Researcher: The site on this type II toxin-antitoxin HicA family toxin from Chitinophaga mixes acidic side chains with arginines and tyrosines, across helices and loops. How does an antibody Fv satisfy both charged and greasy groups?

Target: MKQTTDYGEDVSLEMLRAFLIRKGYRFRLVSGGHEQWTAREGMRPVVLSRLTDPVPPFIIMQALRAIGVPREDLEDYLSGY

Starting Fv: VH: QVQLVQSGAEVKKPGSSVKVSCKASGGTFKLTSASWVRQAPGQGLEWMGWIDIIVDLKNYAQKFQGRVIITADESSNTAYMELNSLKSEDTAVYYCAKKLPSYEYIGGKRQKQLFDIWGQGTMVTVSS VL: DIVLTQTPLSLPVSLGDQASISCRSSQSYVTATGTTYLHWYLQKPGQSPKLLIYKVSNRVSGVPDRFSGSGSGTDFTLKISRVEAEDLGVYFCSQNRYGPIQTFGAGTKLELK

Modeller: All structures and outcomes here are computed, not measured. H: and L: mark the binder's heavy and light chains, numbered sequentially; unprefixed residues are the target's. The parent is the best design so far.

Researcher: L:Y29 rests against T5. Is L:Y29F predicted to out-bind the parent?

Modeller: No, it ties. Phenylalanine makes no lasting contact, so the T5 contact seems dispensable.

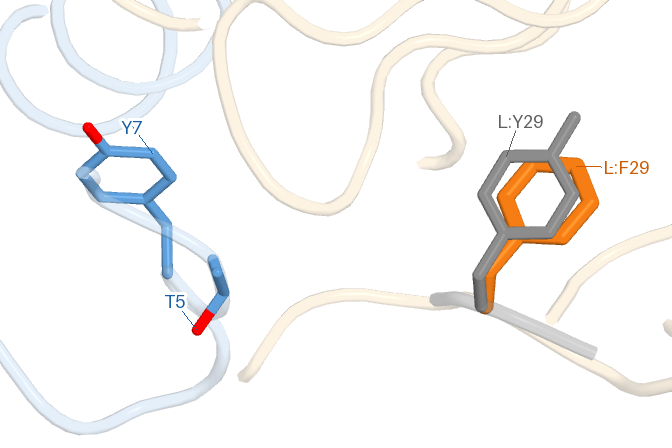
L:Y29F near T5 and Y7, with the old side chain gray, the new orange and the target blue. The close-ups each come from a single predicted structure, whose polar contacts are dashed; only those that persist from model to model count as bonds in the text.

Researcher: L:K55 forms salt bridges with E72 and D76. Where does L:Y29F+L:K55R land?

Modeller: Below the parent in predicted binding. Since L:Y29F alone is neutral, arginine is the likely cause. It keeps those bridges, so the contacts don't explain the drop.

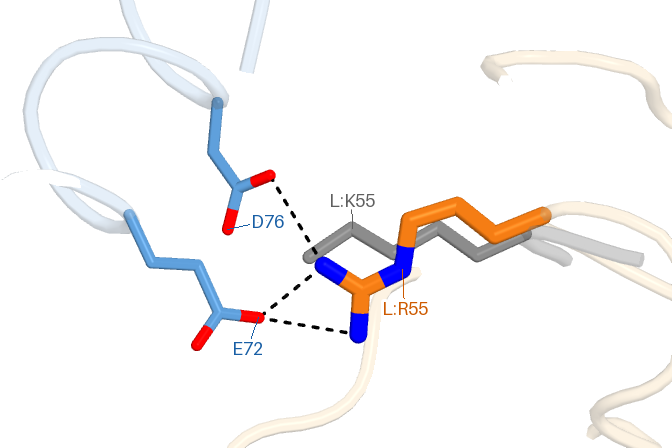
L:K55R with E72 and D76.

Researcher: L:R97 grazes T5 and Y7. Say we engineer L:R97H: gain, loss or no real change?

Modeller: No real change is predicted. Histidine only brushes Y7, suggesting that neither side chain contributes much.

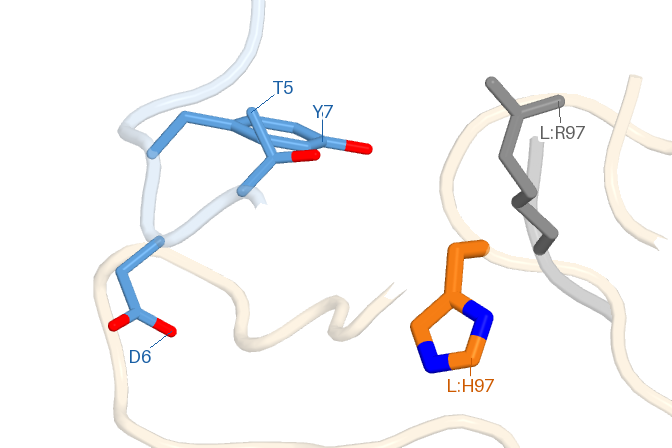
L:R97H with T5, D6 and Y7.

Researcher: H:L57, in CDR-H2, lies against E14. Can H:L57I beat the parent?

Modeller: No, the prediction is a tie. Isoleucine reaches E14 and M15, apparently one aliphatic group doing another's job.

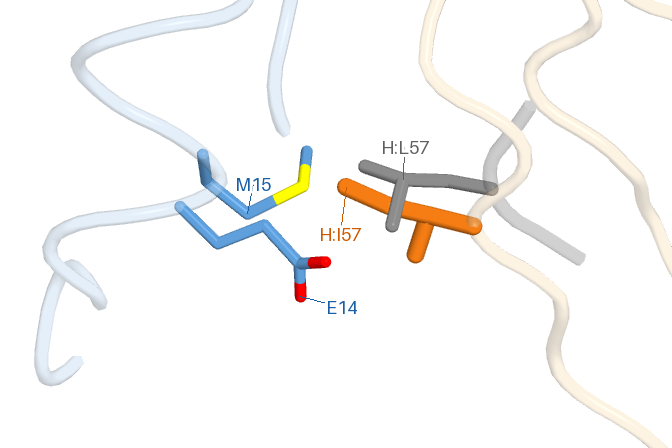
H:L57I with E14 and M15.

Researcher: L:S28 skims Q3 and T5, while L:V30 has no stable contact. Where does L:S28T+L:V30Y fall?

Modeller: On par, as modelled. Threonine brushes D6, and L:Y30 forms a backbone hydrogen bond with Y7. Extra contact with this loop seems to buy little.

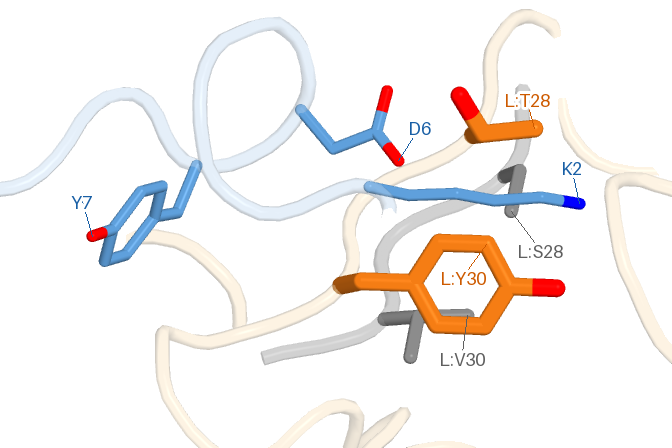
L:S28T+L:V30Y with K2, D6 and Y7.

Researcher: H:K99 lies against G80 and Y81. L:Y37 contacts E75, D76 and S79, hydrogen-bonding to D76. What follows from H:K99D+L:Y37N?

Modeller: A large predicted loss, with no reliable pose. Aspartate brings negative charge toward an acidic region, and asparagine lacks tyrosine's reach. Either could be responsible.

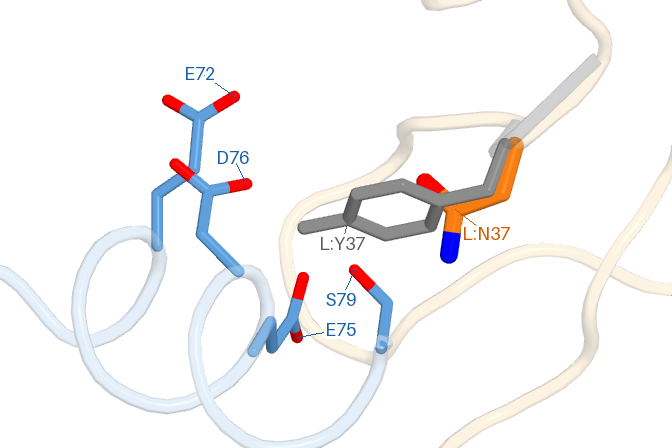
L:Y37N laid onto the parent's pose, with E72, E75, D76 and S79.

Researcher: H:L114, in CDR-H3, sits against D76 and Y81. Can H:L114F out-bind the parent?

Modeller: No, they tie in the prediction. The ring touches the same residues, so there seems to be room for bulk but no reward.

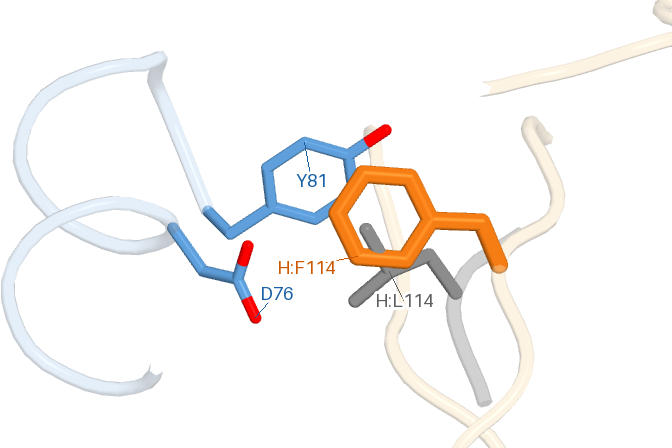
H:L114F with D76 and Y81.

Researcher: In CDR-L3, L:R97 grazes T5 and Y7, and L:Q102 has no steady partner. Where does L:R97S+L:Q102F land?

Modeller: Above the parent in predicted binding, so it becomes the new parent. Serine skims L78 and S79, and phenylalanine brushes S79. Elsewhere, H:I54 meets R22, while L:A32 meets R71 and hydrogen-bonds through its backbone to E75. The pair may help the loops settle, though their shares are unresolved.

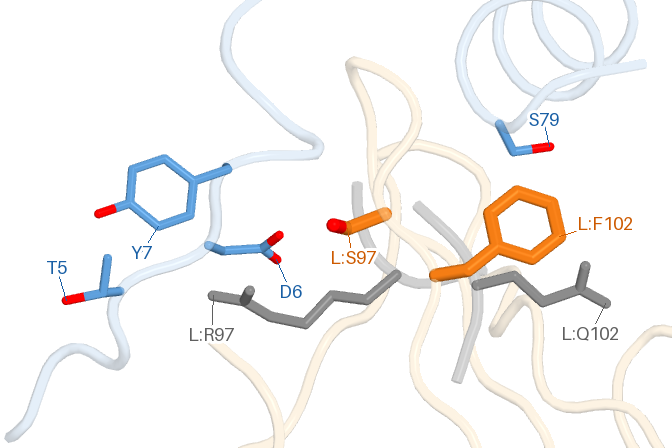
L:R97S+L:Q102F with T5, D6, Y7 and S79.

Researcher: L:Y29 now rests on G8, and L:A32 holds R71 and E75. Suppose we make L:Y29L+L:A32S?

Modeller: A large loss is predicted. The pose shifts, leucine has no stable contact, and serine only grazes E9, R71 and E75. L:T33 also loses its backbone bond to E75. Either replacement may unseat CDR-L1.

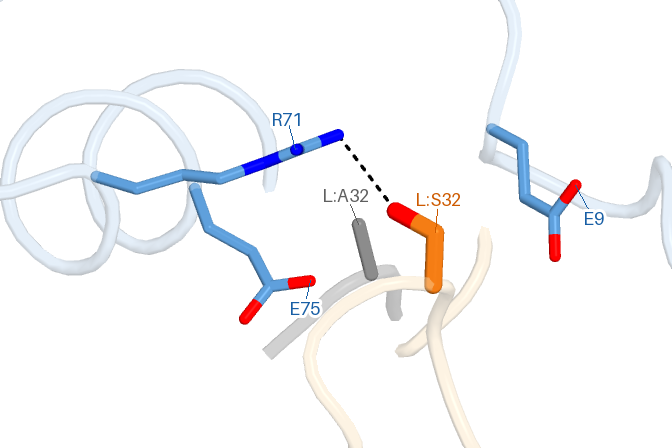
L:A32S with E9, R71 and E75.

Researcher: H:K112 bridges to D73 and D76, H:L114 contacts D76 and Y81, and H:D116 grazes Y81. Can H:K112F+H:L114I+H:D116N beat the parent?

Modeller: No, it is predicted to fall far short. The pose moves and none of the new residues holds a contact. Removing a positive charge beside the aspartates is a plausible cause, but it isn't isolated.

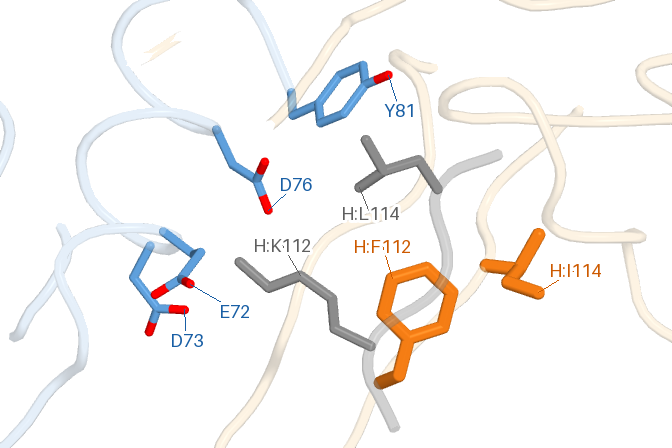
H:K112F+H:L114I with E72, D73, D76 and Y81.

Researcher: H:L57 touches E14 and M15. H:K99 lies on G80 and Y81, hydrogen-bonding to the latter. Where does H:L57S+H:K99M land?

Modeller: On par in the prediction. Serine loses contact, while methionine still lies against Y81. Unless the effects offset each other, neither the leucine nor this lysine's charge is essential.

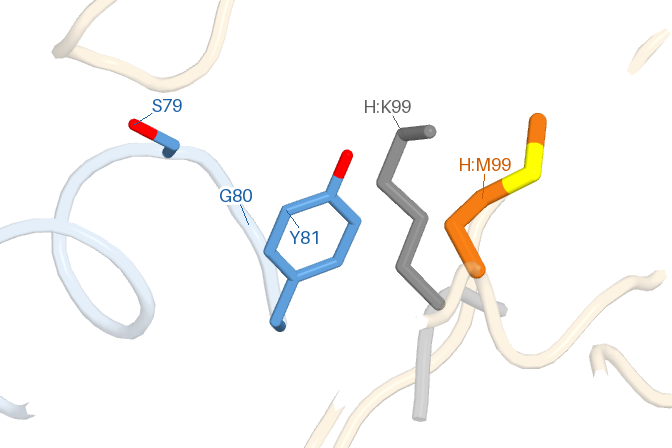
H:K99M with S79, G80 and Y81.

Researcher: Say we give that same lysine the replacement H:K99R. Gain, loss or no real change?

Modeller: A predicted loss, although arginine keeps G80 and Y81 and adds a hydrogen bond to the S79 backbone. The contacts don't explain it; perhaps the broad guanidinium fits less well than the slender lysine or methionine.

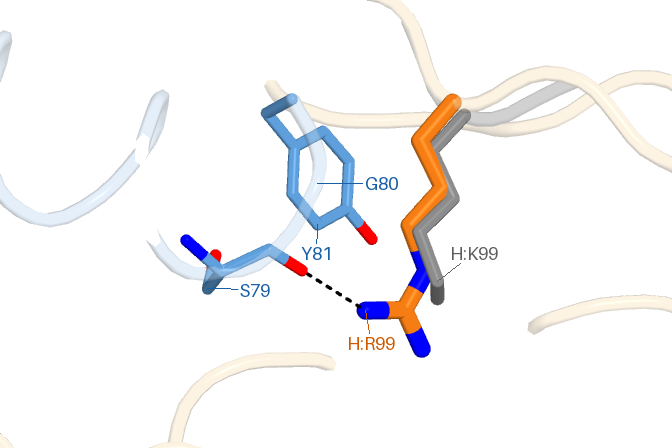
H:K99R with S79, G80 and Y81.

Researcher: H:D52 forms a salt bridge with R22 and a hydrogen bond with Y77. H:L57 touches E14 and M15, and L:K55 pairs with D76. Can H:D52I+H:L57G+L:K55H out-bind the parent?

Modeller: No, it falls far short in the prediction, and no pose is trustworthy. Losing charge pairing on both chains is a likely cause, though glycine could also loosen CDR-H2.

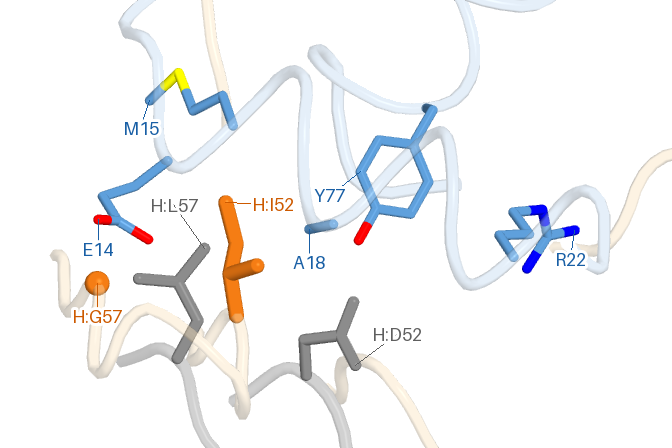
H:D52I+H:L57G with E14, M15, A18, R22 and Y77.

Researcher: L:Y98 contacts G8 and L78 and hydrogen-bonds to the G8 backbone. With H:D52's bonds to R22 and Y77 also at stake, where does H:D52F+L:Y98F land?

Modeller: Far below the parent, as computed, without a dependable pose. Phenylalanine can supply neither the carboxylate nor the hydroxyl. Both candidates lacking H:D52 fare badly, which implicates it, though it never changes alone.

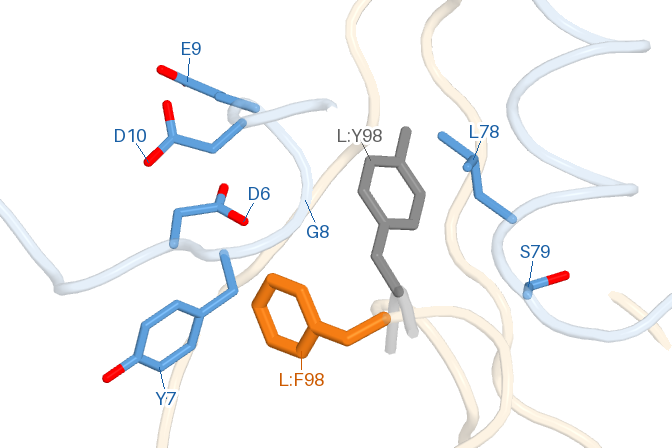
L:Y98F laid onto the parent's pose, with Y7, G8, L78 and S79.

Researcher: H:L114 contacts D76 and Y81, while L:Y37 spans E75, D76 and S79. What about H:L114I+L:Y37K?

Modeller: A large predicted loss. Isoleucine keeps only Y81, lysine keeps only S79, and L:G99 loses its backbone bond to L78. Positive charge seems a poor substitute for tyrosine's ring and hydroxyl, but isoleucine may share the blame.

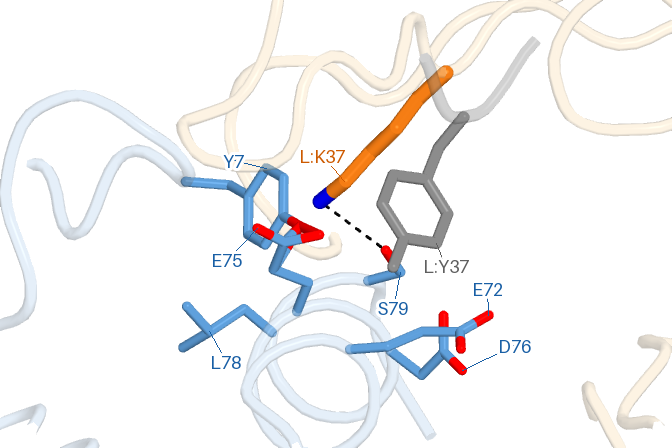
L:Y37K with E72, E75, D76 and S79.

Researcher: L:Y29 rests on G8, and L:F102 brushes S79. Can L:Y29F+L:F102Q beat the parent?

Modeller: No, it is expected to fall short. Neither new residue holds a contact, and the pose shifts. L:Y29F is neutral in the starting design, which hints that L:F102 matters, although the background differs.

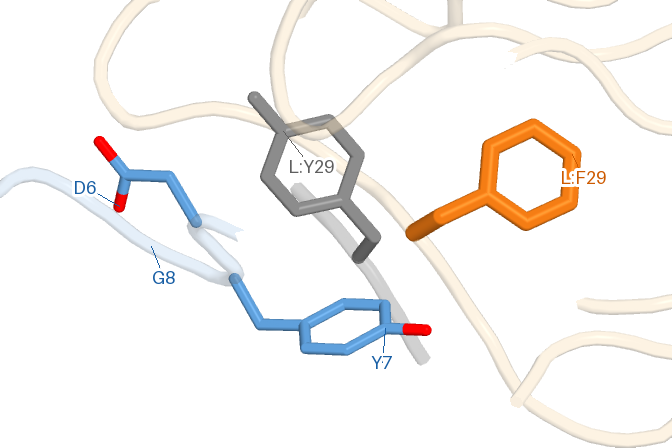
L:Y29F with D6, Y7 and G8.

Researcher: H:V55 sits against A18 and I21. Where does H:V55T land?

Modeller: Above the parent in predicted binding, and it carries forward. Threonine keeps the same contacts, and L:Y37 gains a hydrogen bond to the E75 backbone. A similar shape with more polarity may suit this spot, but the local contacts don't show why.

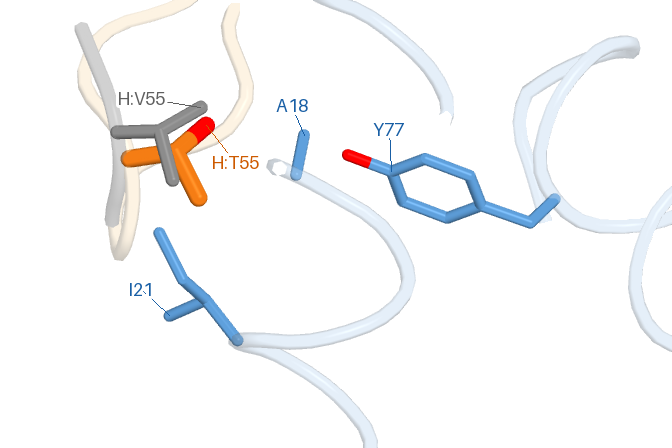
H:V55T with A18, I21 and Y77.

Researcher: H:T32 hydrogen-bonds to R22 through the backbone, H:L114 contacts D76 and Y81, and H:F115 grazes Y81. Say we engineer H:T32D+H:L114H+H:F115S?

Modeller: A predicted gain, and a new parent. Aspartate keeps the backbone bond, lies against R22 and adds a salt bridge to it. Histidine only skims Y81, serine has no steady contact, and H:R110 now pairs with D73. The added charge pairing is a plausible reason, though no replacement is isolated.

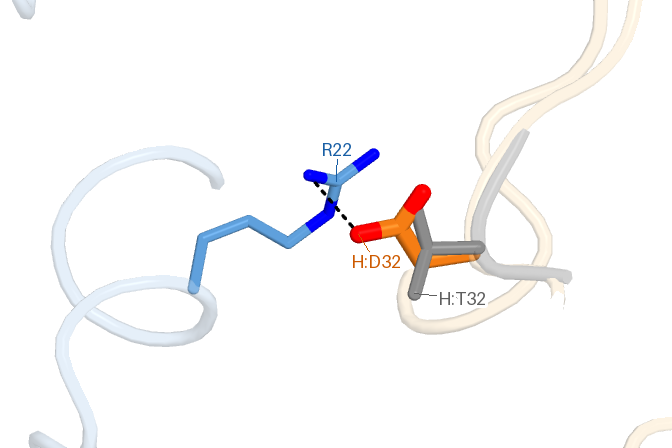
H:T32D with R22.

Researcher: Which design is best overall?

Modeller: That one, carrying H:T32D+H:V55T+H:L114H+H:F115S+L:R97S+L:Q102F. It is predicted to bind far better than the start, with a confidently modelled interface.

Final Fv: VH: QVQLVQSGAEVKKPGSSVKVSCKASGGTFKLDSASWVRQAPGQGLEWMGWIDIITDLKNYAQKFQGRVIITADESSNTAYMELNSLKSEDTAVYYCAKKLPSYEYIGGKRQKQHSDIWGQGTMVTVSS VL: DIVLTQTPLSLPVSLGDQASISCRSSQSYVTATGTTYLHWYLQKPGQSPKLLIYKVSNRVSGVPDRFSGSGSGTDFTLKISRVEAEDLGVYFCSQNSYGPIFTFGAGTKLELK

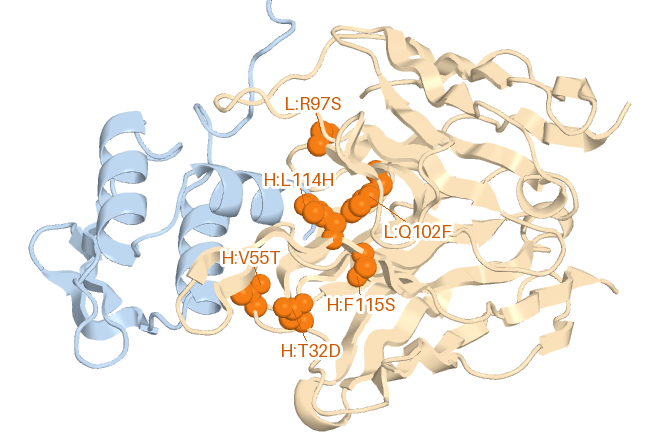
The final complex, with the target pale blue, the binder pale orange and side chains changed from the start as orange spheres.

Researcher: So what does this target want from a binder?

Modeller: The predictions favor charges matched to each patch. R22 takes carboxylates at H:32 and H:52, the latter also bonding to Y77. D73 and D76 take positive partners, here H:R110 and L:K55. Tyrosine at L:37 lies along E75, D76 and S79 and supplies hydrogen bonds, while L:T31, L:A32 and L:T33 hold E75. In CDR-L3, L:Y98 and the L:G99 backbone engage L78, and serine at L:97 with phenylalanine at L:102 is favored.

Threonine suits H:55 beside A18 and I21, and a slender side chain suits H:99 against Y81. H:57 tolerates some variety, as does H:114, though both candidates with isoleucine there fare badly. The predictions argue against arginine at L:55 or H:99 and, from combined replacements only, against making H:52 hydrophobic, replacing L:Y37, removing the charge at H:112 or disturbing CDR-L1 at L:A32.